# Minibinder variants against an ArsR family transcriptional regulator

The target is an ArsR family transcriptional regulator from Rhodocyclales.

Target sequence: MSFSDFLRKDLRLVILRILNDMPAYRANSSVLSNVLHQFGHTATRDQVKAELRWLEEIDCVSIEEAGSVLVATLKERGQNAAEGKTVIDGIARPRAH

Starting binder: MSREERVRRLIERLERLAGENAEKVRRALSLLARFVEYVGGPSDEQIARFVEDVAERTDGISDEVKDLLIEIAKVL

Predicted starting complex, target first:
Amino acid sequence: MSFSDFLRKDLRLVILRILNDMPAYRANSSVLSNVLHQFGHTATRDQVKAELRWLEEIDCVSIEEAGSVLVATLKERGQNAAEGKTVIDGIARPRAH
Amino acid sequence: MSREERVRRLIERLERLAGENAEKVRRALSLLARFVEYVGGPSDEQIARFVEDVAERTDGISDEVKDLLIEIAKVL
């Protein structure tokens, strides 16, 4: 497992965890980018948008476009992944959940 | 001394050592803690390698800070 692989998988997990803690399970990509910084991620806004689209493709979030930002809403699959209840290839999960 | 108290004291020491870099170091520790959780009992070698990789990407992480990060990860 490479450092880069861990970072990408952890980034996706932390995005889902942030959404799980938000009112209405919703946040825009600008807010997500700022909060991710506090968790040790330096992903650019464009990188965060790309990860949100990836998460949408696998039904973890739904996305609305609002000007220059994406508004993501957590779906059931994404919530299960955030809580460690399901294993999704490409998303980090704690071994001792 | 409990594990929780030992970790708290190590983190306090880490923040004092980091000085003005305390925020950067705190964020590095957050990432390291999730790495430990992800692996579930990483080896000393895995911890040391991860800390080196973080330090290569982060300005202001001295050798002394790296040593302390490794010590904390072993207790987590």

All structures are computed, and every outcome is judged from those predicted interfaces rather than from measured binding.

## Binder helix 2 and the target's loops

The first variant carries the binder mutations Arg27→Met, Leu31→Val and Val39→Ile, and its predicted affinity is far lower than that of the starting design, which remains the parent (the best design so far). Leu31 packs against the target's Phe6 and Leu7, whereas the shorter valine meets only Gly40. Position 27 moves from the target's Gln38 to Gly40, and position 39 merely grazes the target with either side chain. Lost hydrophobic packing at position 31 is a plausible cause, though it is not isolated.

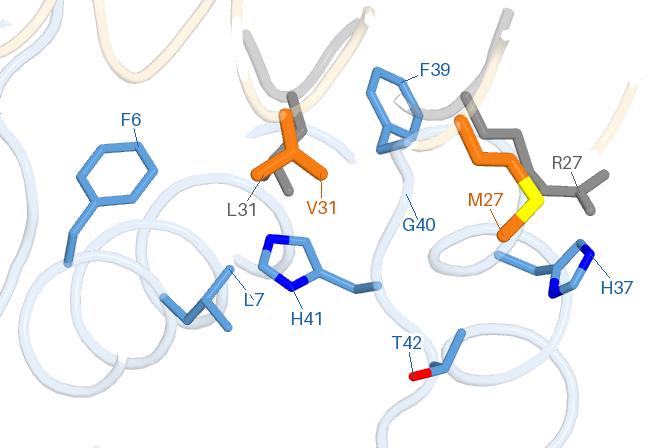
Leu31→Val and Arg27→Met near the target's Phe6, Leu7 and Gly40, with old side chains gray, new ones orange and target residues blue. Here and below, any dashes link polar atoms that lie close in one sampled model; the description keeps to bonds found in a majority of the models.

Leu31→Ile, Tyr38→His and Thr58→Phe together give a predicted gain, and this variant becomes the parent. Ile31 gives up the target's Phe6 but keeps Leu7 and adds Gly40. His38 retains the tyrosine's packing on the target's Met1, Phe6 and Ala92, and adds a hydrogen bond to the Arg93 backbone. Phe58 also reaches Gly40, where the threonine had no steady contact; lacking a side chain, glycine lets neighbours approach its backbone closely. The binder's Arg27 trades the target's Gln38 for Gly40 and a hydrogen bond to the His37 backbone. These additions may outweigh a new approach of like charges, binder Arg34 and target Arg17, but no single mutation can take the credit.

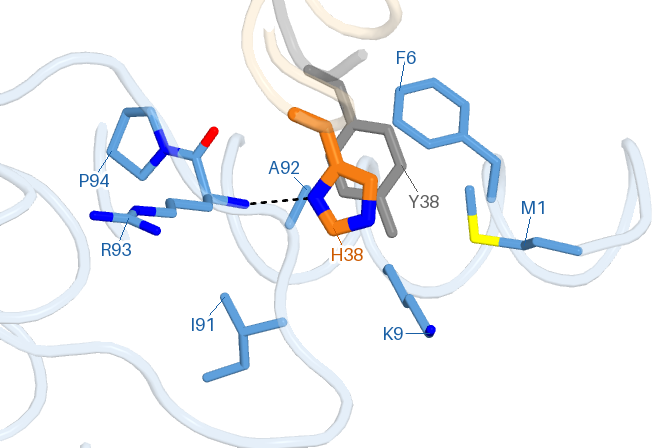
Tyr38→His among the target's Met1, Phe6, Ala92 and Arg93.

Combining Arg27→Val, His38→Asn and Arg57→Phe is predicted to be very damaging, and the parent stands. Val27 loses the hydrogen bond to the target's His37 backbone. Asn38 still bonds to the target's Arg93 backbone but no longer packs on Met1 or Ala92. Phe57 preserves the arginine's packing on the target's Phe3 and Leu7, yet cannot donate its hydrogen bond to the Gly40 backbone, and binder Phe58 also leaves Gly40. The weakened hold on both target loops may explain the result.

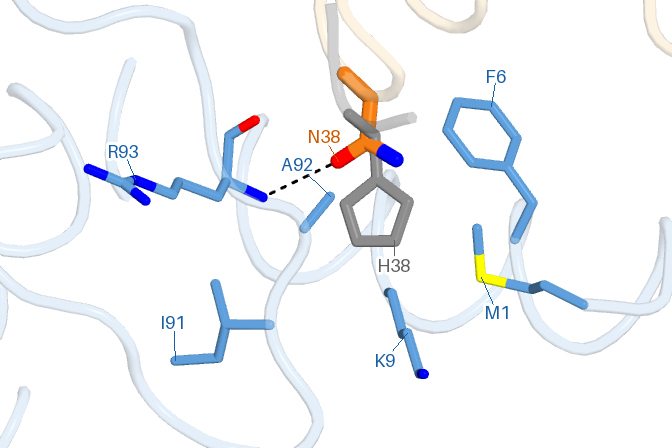
His38→Asn beside the target's Met1, Phe6, Ala92 and Arg93.

## The middle of helix 2 and its neighbours

With Arg27→Thr, Arg34→Phe, Phe35→Leu and Glu37→Ser, predicted affinity falls steeply, so none is kept. The variant has no reliably modelled binding position, leaving only the parent's contacts to interpret. There, Arg34 forms a salt bridge with the target's Asp10, packs on Val14 and Phe39, and hydrogen-bonds to the Phe39 backbone. Phenylalanine can supply neither polar interaction. The other mutations shorten side chains that meet the target's His37, Phe6 and Arg95.

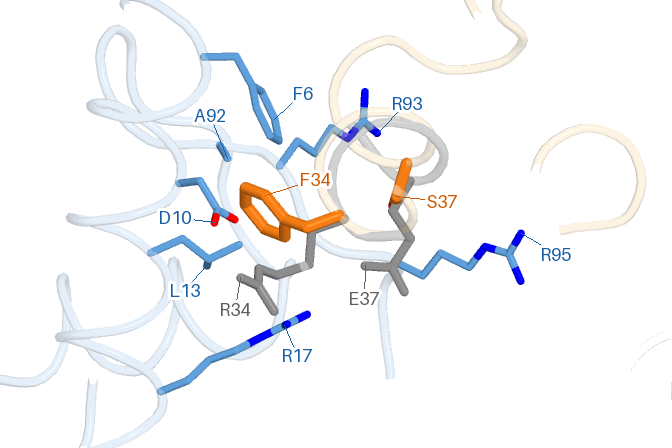
Arg34→Phe and Glu37→Ser near the target's Asp10, Arg17 and Arg95, with the variant laid onto the parent's pose.

Ser30→Trp, Arg34→Asn and Phe50→Trp bring a large predicted loss and are not retained. The complex is again uncertain. Asparagine can form hydrogen bonds, but is short and uncharged, so it cannot reproduce the salt bridge to the target's Asp10. The tryptophans may also crowd the interface, where Ser30 only brushes the target's Phe39 and Phe50 already rests on Phe3 and Phe6.

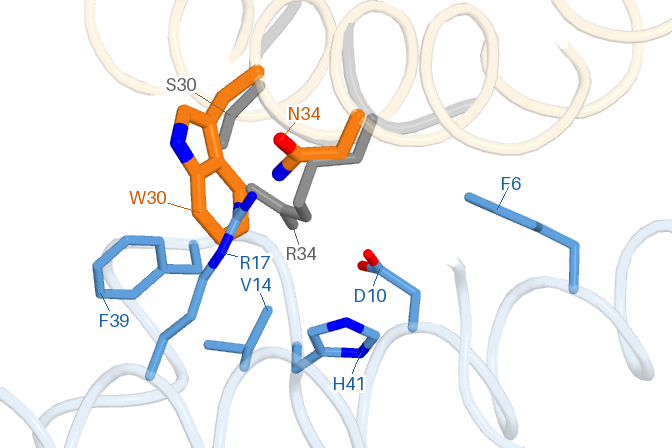
Arg34→Asn and Ser30→Trp near the target's Asp10, Val14 and Phe39, superimposed on the parent's pose.

The variant with Val54→Leu, Asp67→Ala and Ile72→Val is predicted to be tolerated, ranking about level with the parent without replacing it. Leucine packs on the target's Phe3 just as valine does, suggesting that this aromatic ring accepts either aliphatic partner. Positions 67 and 72, in binder helix 4, make no steady target contact before or after.

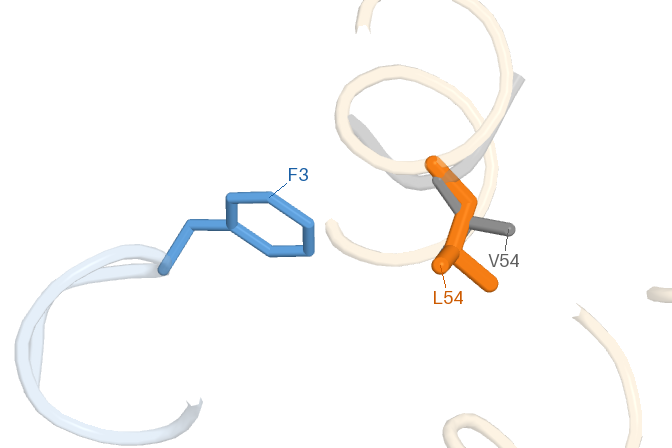
Val54→Leu next to the target's Phe3.

Predicted affinity is much lower for Arg27→Leu, Ile31→Leu and Arg34→Tyr, and the parent is unchanged. No dependable pose emerges. Leucine occupied position 31 in the starting design, so suspicion falls more on the two lost arginines. Leu27 has no side-chain donor for the target's His37 backbone, and Tyr34 has a hydroxyl but no positive charge for Asp10.

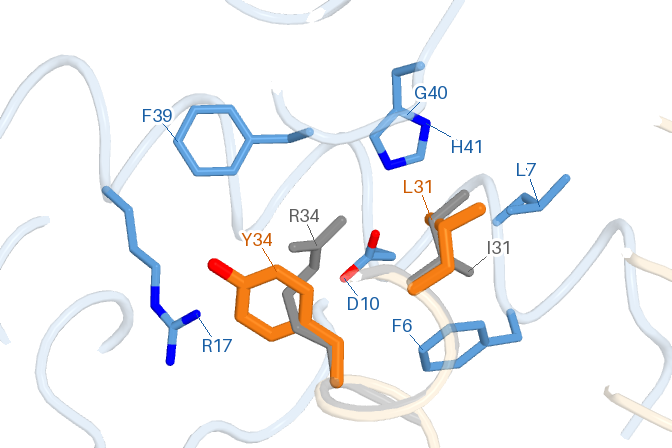
Arg34→Tyr and Ile31→Leu near the target's Leu7, Asp10 and Phe39, overlaid on the parent's pose.

Arg27→Asn, Ile31→Leu and Arg34→Glu are predicted to be severely damaging and are set aside. The model cannot place this binder with confidence. In the parent's arrangement, Glu34 would face the target's Asp10 with the same charge, turning attraction into likely repulsion. Asn27 is polar but may be too short to reach the target's His37 backbone.

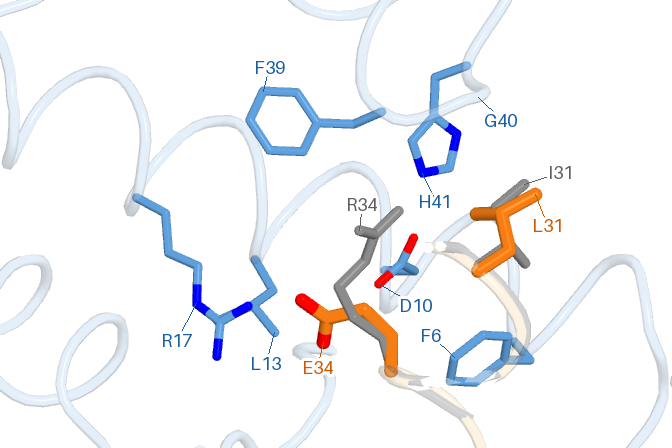
Arg34→Glu and Ile31→Leu near the target's Asp10, Arg17 and Gly40, shown in the parent's pose.

A large predicted loss follows Arg27→Ser, Ser30→Val, Ile31→Val and Phe35→Leu, so the parent stays. The pose is unresolved even though binder Arg34 is intact, suggesting that this arginine is not sufficient by itself. Positions 27, 31 and 35 all shrink, which could loosen the packing on the target's His37, Gly40, Leu7 and Phe6.

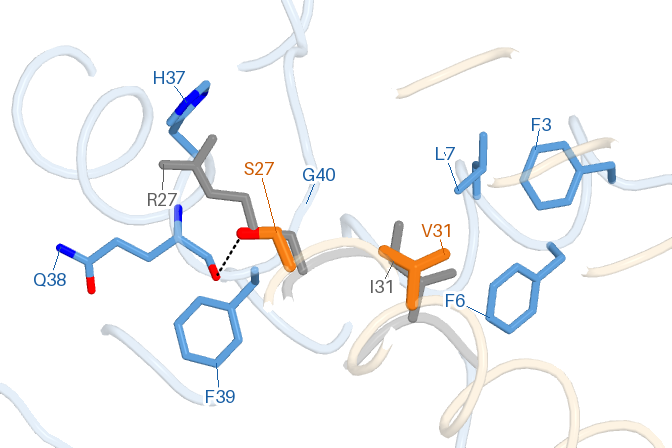
Ile31→Val and Arg27→Ser near the target's Leu7, His37 and Gly40.

## Helices 2 and 3 around the target's Phe3, Phe6 and Asp10

For Arg27→Thr, Ile31→Gln, Phe50→His and Arg57→Phe, predicted affinity lies far below the parent's, and the set is dropped. Its binding position is uncertain. Gln31 and His50 introduce polar groups where the parent covers the target's hydrophobic Leu7, Phe3 and Phe6. Both arginines that hydrogen-bond to the target backbone at His37 and Gly40 are also gone, so either kind of change could contribute.

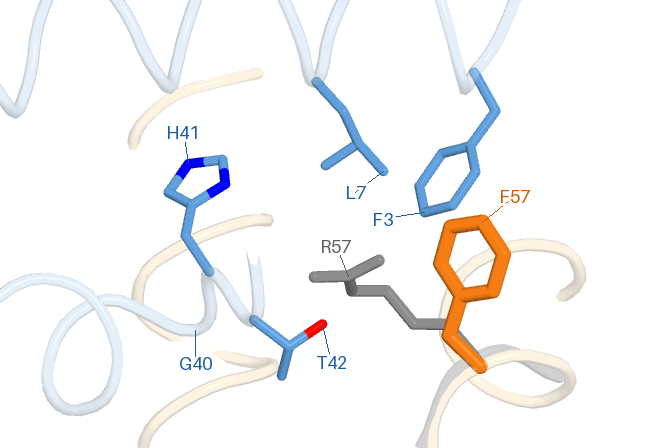
Arg57→Phe near the target's Phe3, Leu7 and Gly40, with the variant placed on the parent's pose.

Ile31→Thr, Phe35→Tyr and Asp53→Ser are predicted to be highly damaging and do not go forward. Modest as these mutations look, no credible complex is modelled. Threonine and tyrosine each bring a hydroxyl toward the target's Leu7 or Phe6, and burying such a group without a partner is generally costly. Ser53 shortens a side chain that lies against the target's Phe3.

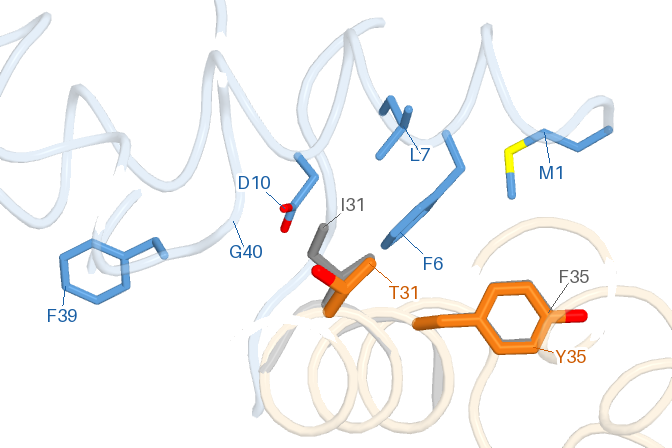
Ile31→Thr and Phe35→Tyr near the target's Phe6 and Leu7, superimposed on the parent's pose.

Ile31→Met, Arg34→Glu, His38→Ser and Phe50→Glu produce a steep predicted loss, leaving the parent in place. With no trustworthy pose, the explanation rests on chemistry. Glu34 would oppose the target's Asp10, Glu50 would set a charge against Phe3 and Phe6, and Ser38 is probably too small to span Met1, Phe6 and Ala92.

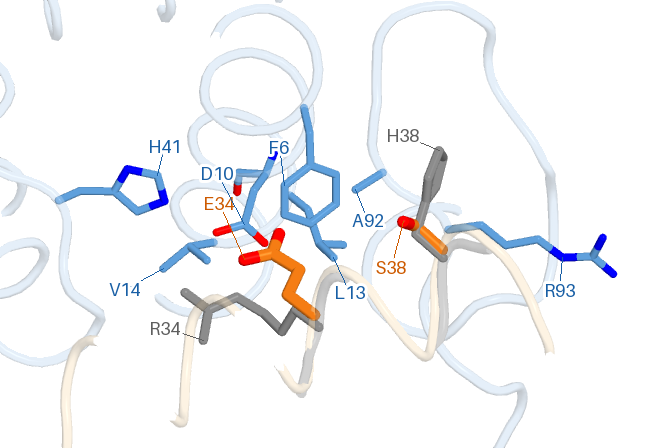
Arg34→Glu and His38→Ser near the target's Phe6, Asp10 and Ala92, overlaid on the parent's pose.

Predicted affinity drops sharply with Arg34→Met, Phe50→Pro, Val54→Ile and Arg57→Leu, none of which is adopted. The binder's placement is not established. Methionine resembles the long hydrocarbon stem of arginine but lacks the charged tip that pairs with the target's Asp10. Proline removes a ring from the target's Phe3 and Phe6 and may distort binder helix 3, while Leu57 has no side-chain donor for the Gly40 backbone.

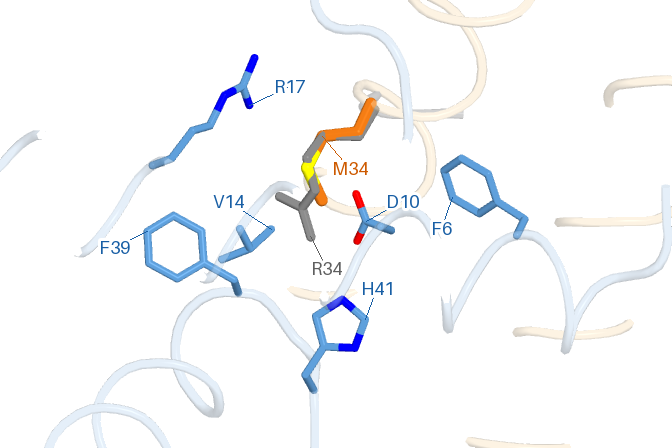
Arg34→Met near the target's Asp10, Val14 and Phe39, shown in the parent's pose.

The combination of Arg27→Thr, Arg34→Val and Asp53→Lys is predicted to be strongly damaging, and the parent is retained. This complex is likewise poorly defined. Short, branched side chains are unlikely to match the arginines' reach to the target's His37 and Asp10. Lys53 adds a positive charge, but its position faces the target's Phe3 and is unlikely to restore the salt bridge.

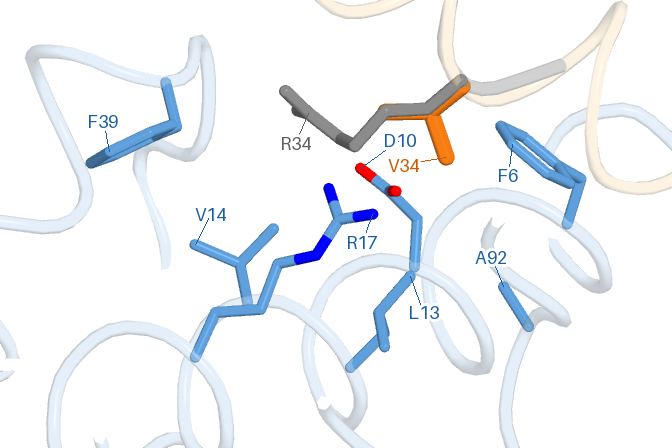
Arg34→Val near the target's Asp10, Val14 and Phe39, laid onto the parent's pose.

Arg34→Ile, Phe50→Leu and Phe58→Leu give much lower predicted affinity and are discarded. No convincing pose is found. Isoleucine might suit the target's Val14, but offers no polar partner to Asp10 or the Phe39 backbone. The leucines stay hydrophobic while giving up the broad rings that cover the target's Phe3, Phe6 and Gly40.

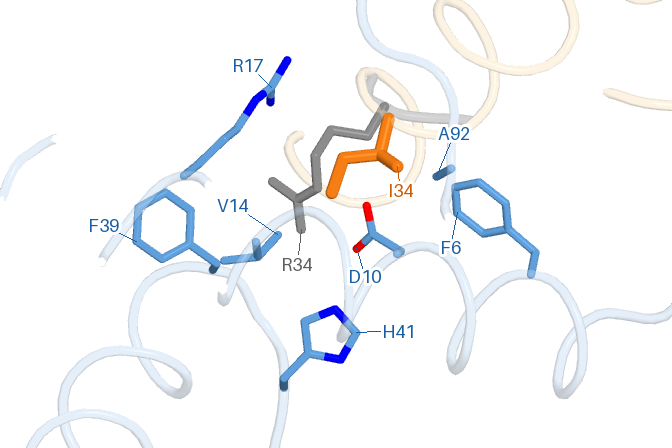
Arg34→Ile near the target's Asp10, Val14 and Phe39, superimposed on the parent's pose.

## Helix 3 and the target's terminal segments

Ala33→Thr, Val54→Leu, Glu56→Val and Asp67→Ala are predicted to be advantageous, and the variant becomes the parent. Only position 54 touches the target steadily, packing on Phe3 as before, so the contacts do not explain the gain. Val54→Leu and Asp67→Ala were neutral when paired with Ile72→Val. The difference may therefore lie in Thr33, Val56 or keeping Ile72, perhaps through an effect on the binder's own fold.

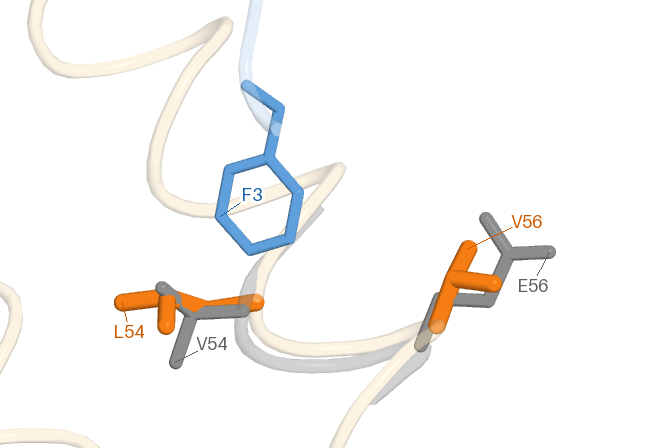
Val54→Leu and Glu56→Val, with the target's Phe3.

Predicted affinity is lower with Glu37→Arg, His38→Gln and Asp53→Ser, so the parent stands. Glu37 packs on the target's Arg95, which the like-charged Arg37 scarcely touches. Gln38 keeps the target's Phe6 and gains a hydrogen bond to Asp10, but loses Met1, Ala92 and the bond to the Arg93 backbone. Ser53 still meets the target's Phe3, and binder Arg57 switches its hydrogen bond from the Gly40 backbone to Thr42. The new bonds apparently do not make up for reduced contact with the target's C-terminal loop.

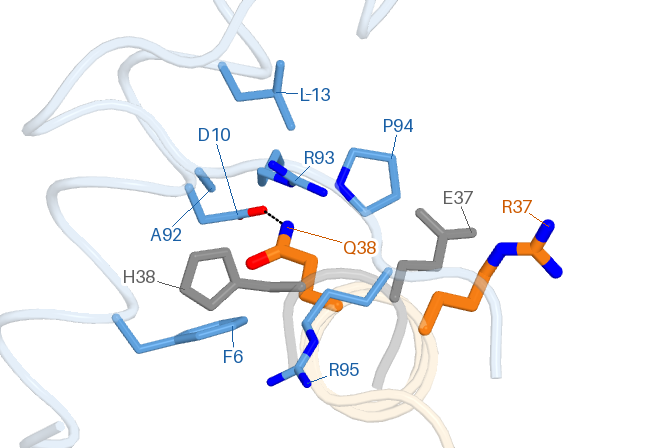
His38→Gln and Glu37→Arg near the target's Phe6, Asp10, Arg93 and Arg95.

Arg34→Glu, Glu37→Arg and Asp53→Ile cause a large predicted loss and are not carried forward. The binder shifts on the target. Glu34 abandons the target's Asp10, Val14 and Phe39, instead packing on Phe6 and forming a salt bridge with Arg95, while binder Arg27 takes over Asp10 and Val14. Arg37 sits close to the target's like-charged Arg93 and Arg95, and Ile53 keeps Phe3. Binder Lys24 reaches the target's Gly40, but Arg27 and Ile31 leave it, and His38 loses Ala92. The charges thus find new partners, seemingly at the cost of repulsion and poorer packing.

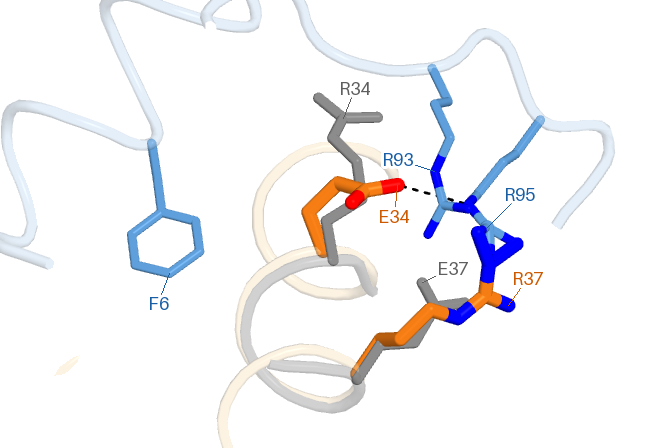
Arg34→Glu and Glu37→Arg near the target's Phe6, Arg93 and Arg95, with the parent laid onto the new pose.

## What the target wants from a binder

The best design carries Leu31→Ile, Tyr38→His and Thr58→Phe, followed by Ala33→Thr, Val54→Leu, Glu56→Val and Asp67→Ala. Its interface is confidently modelled, and its predicted affinity exceeds that of the starting design.

Final binder: MSREERVRRLIERLERLAGENAEKVRRALSILTRFVEHVGGPSDEQIARFVEDLAVRFDGISDEVKALLIEIAKVL

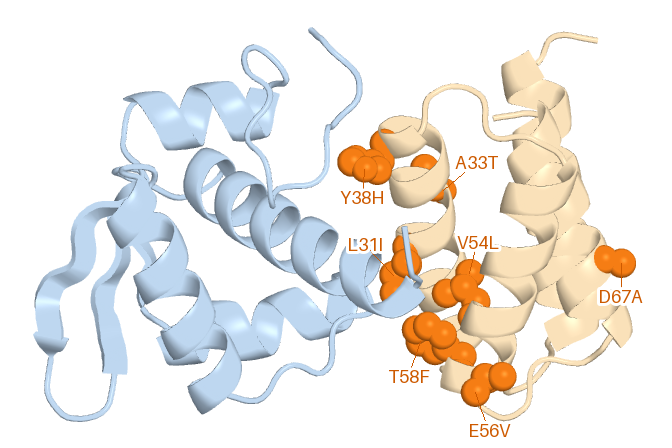
The whole final complex, with the target pale blue, the binder pale orange and side chains that differ from the start as orange spheres.

The predictions favor arginine at binder position 34, combining a salt bridge to the target's Asp10, packing on Val14 and a hydrogen bond to the Phe39 backbone. Every variant replacing it shows a large predicted loss. The same is true at positions 27 and 57, where arginines bond to the target backbone at His37 and Gly40. These mutations always came with others, so their individual weights remain inferred.

Against the target's Phe3, Phe6 and Leu7, the predictions favor hydrophobic cover: isoleucine at 31, phenylalanine at 35 and 50, and leucine or valine at 54. Phe58 extends the packing to the target's Gly40. Histidine suits position 38, apparently because it both packs and hydrogen-bonds to the target's Arg93 backbone, while Glu37 lies against Arg95 and Asp53 against Phe3.

The predictions argue against removing the three arginines, shrinking the hydrophobic side chains or making them polar, and placing like charges opposite the target's Asp10 or Arg95.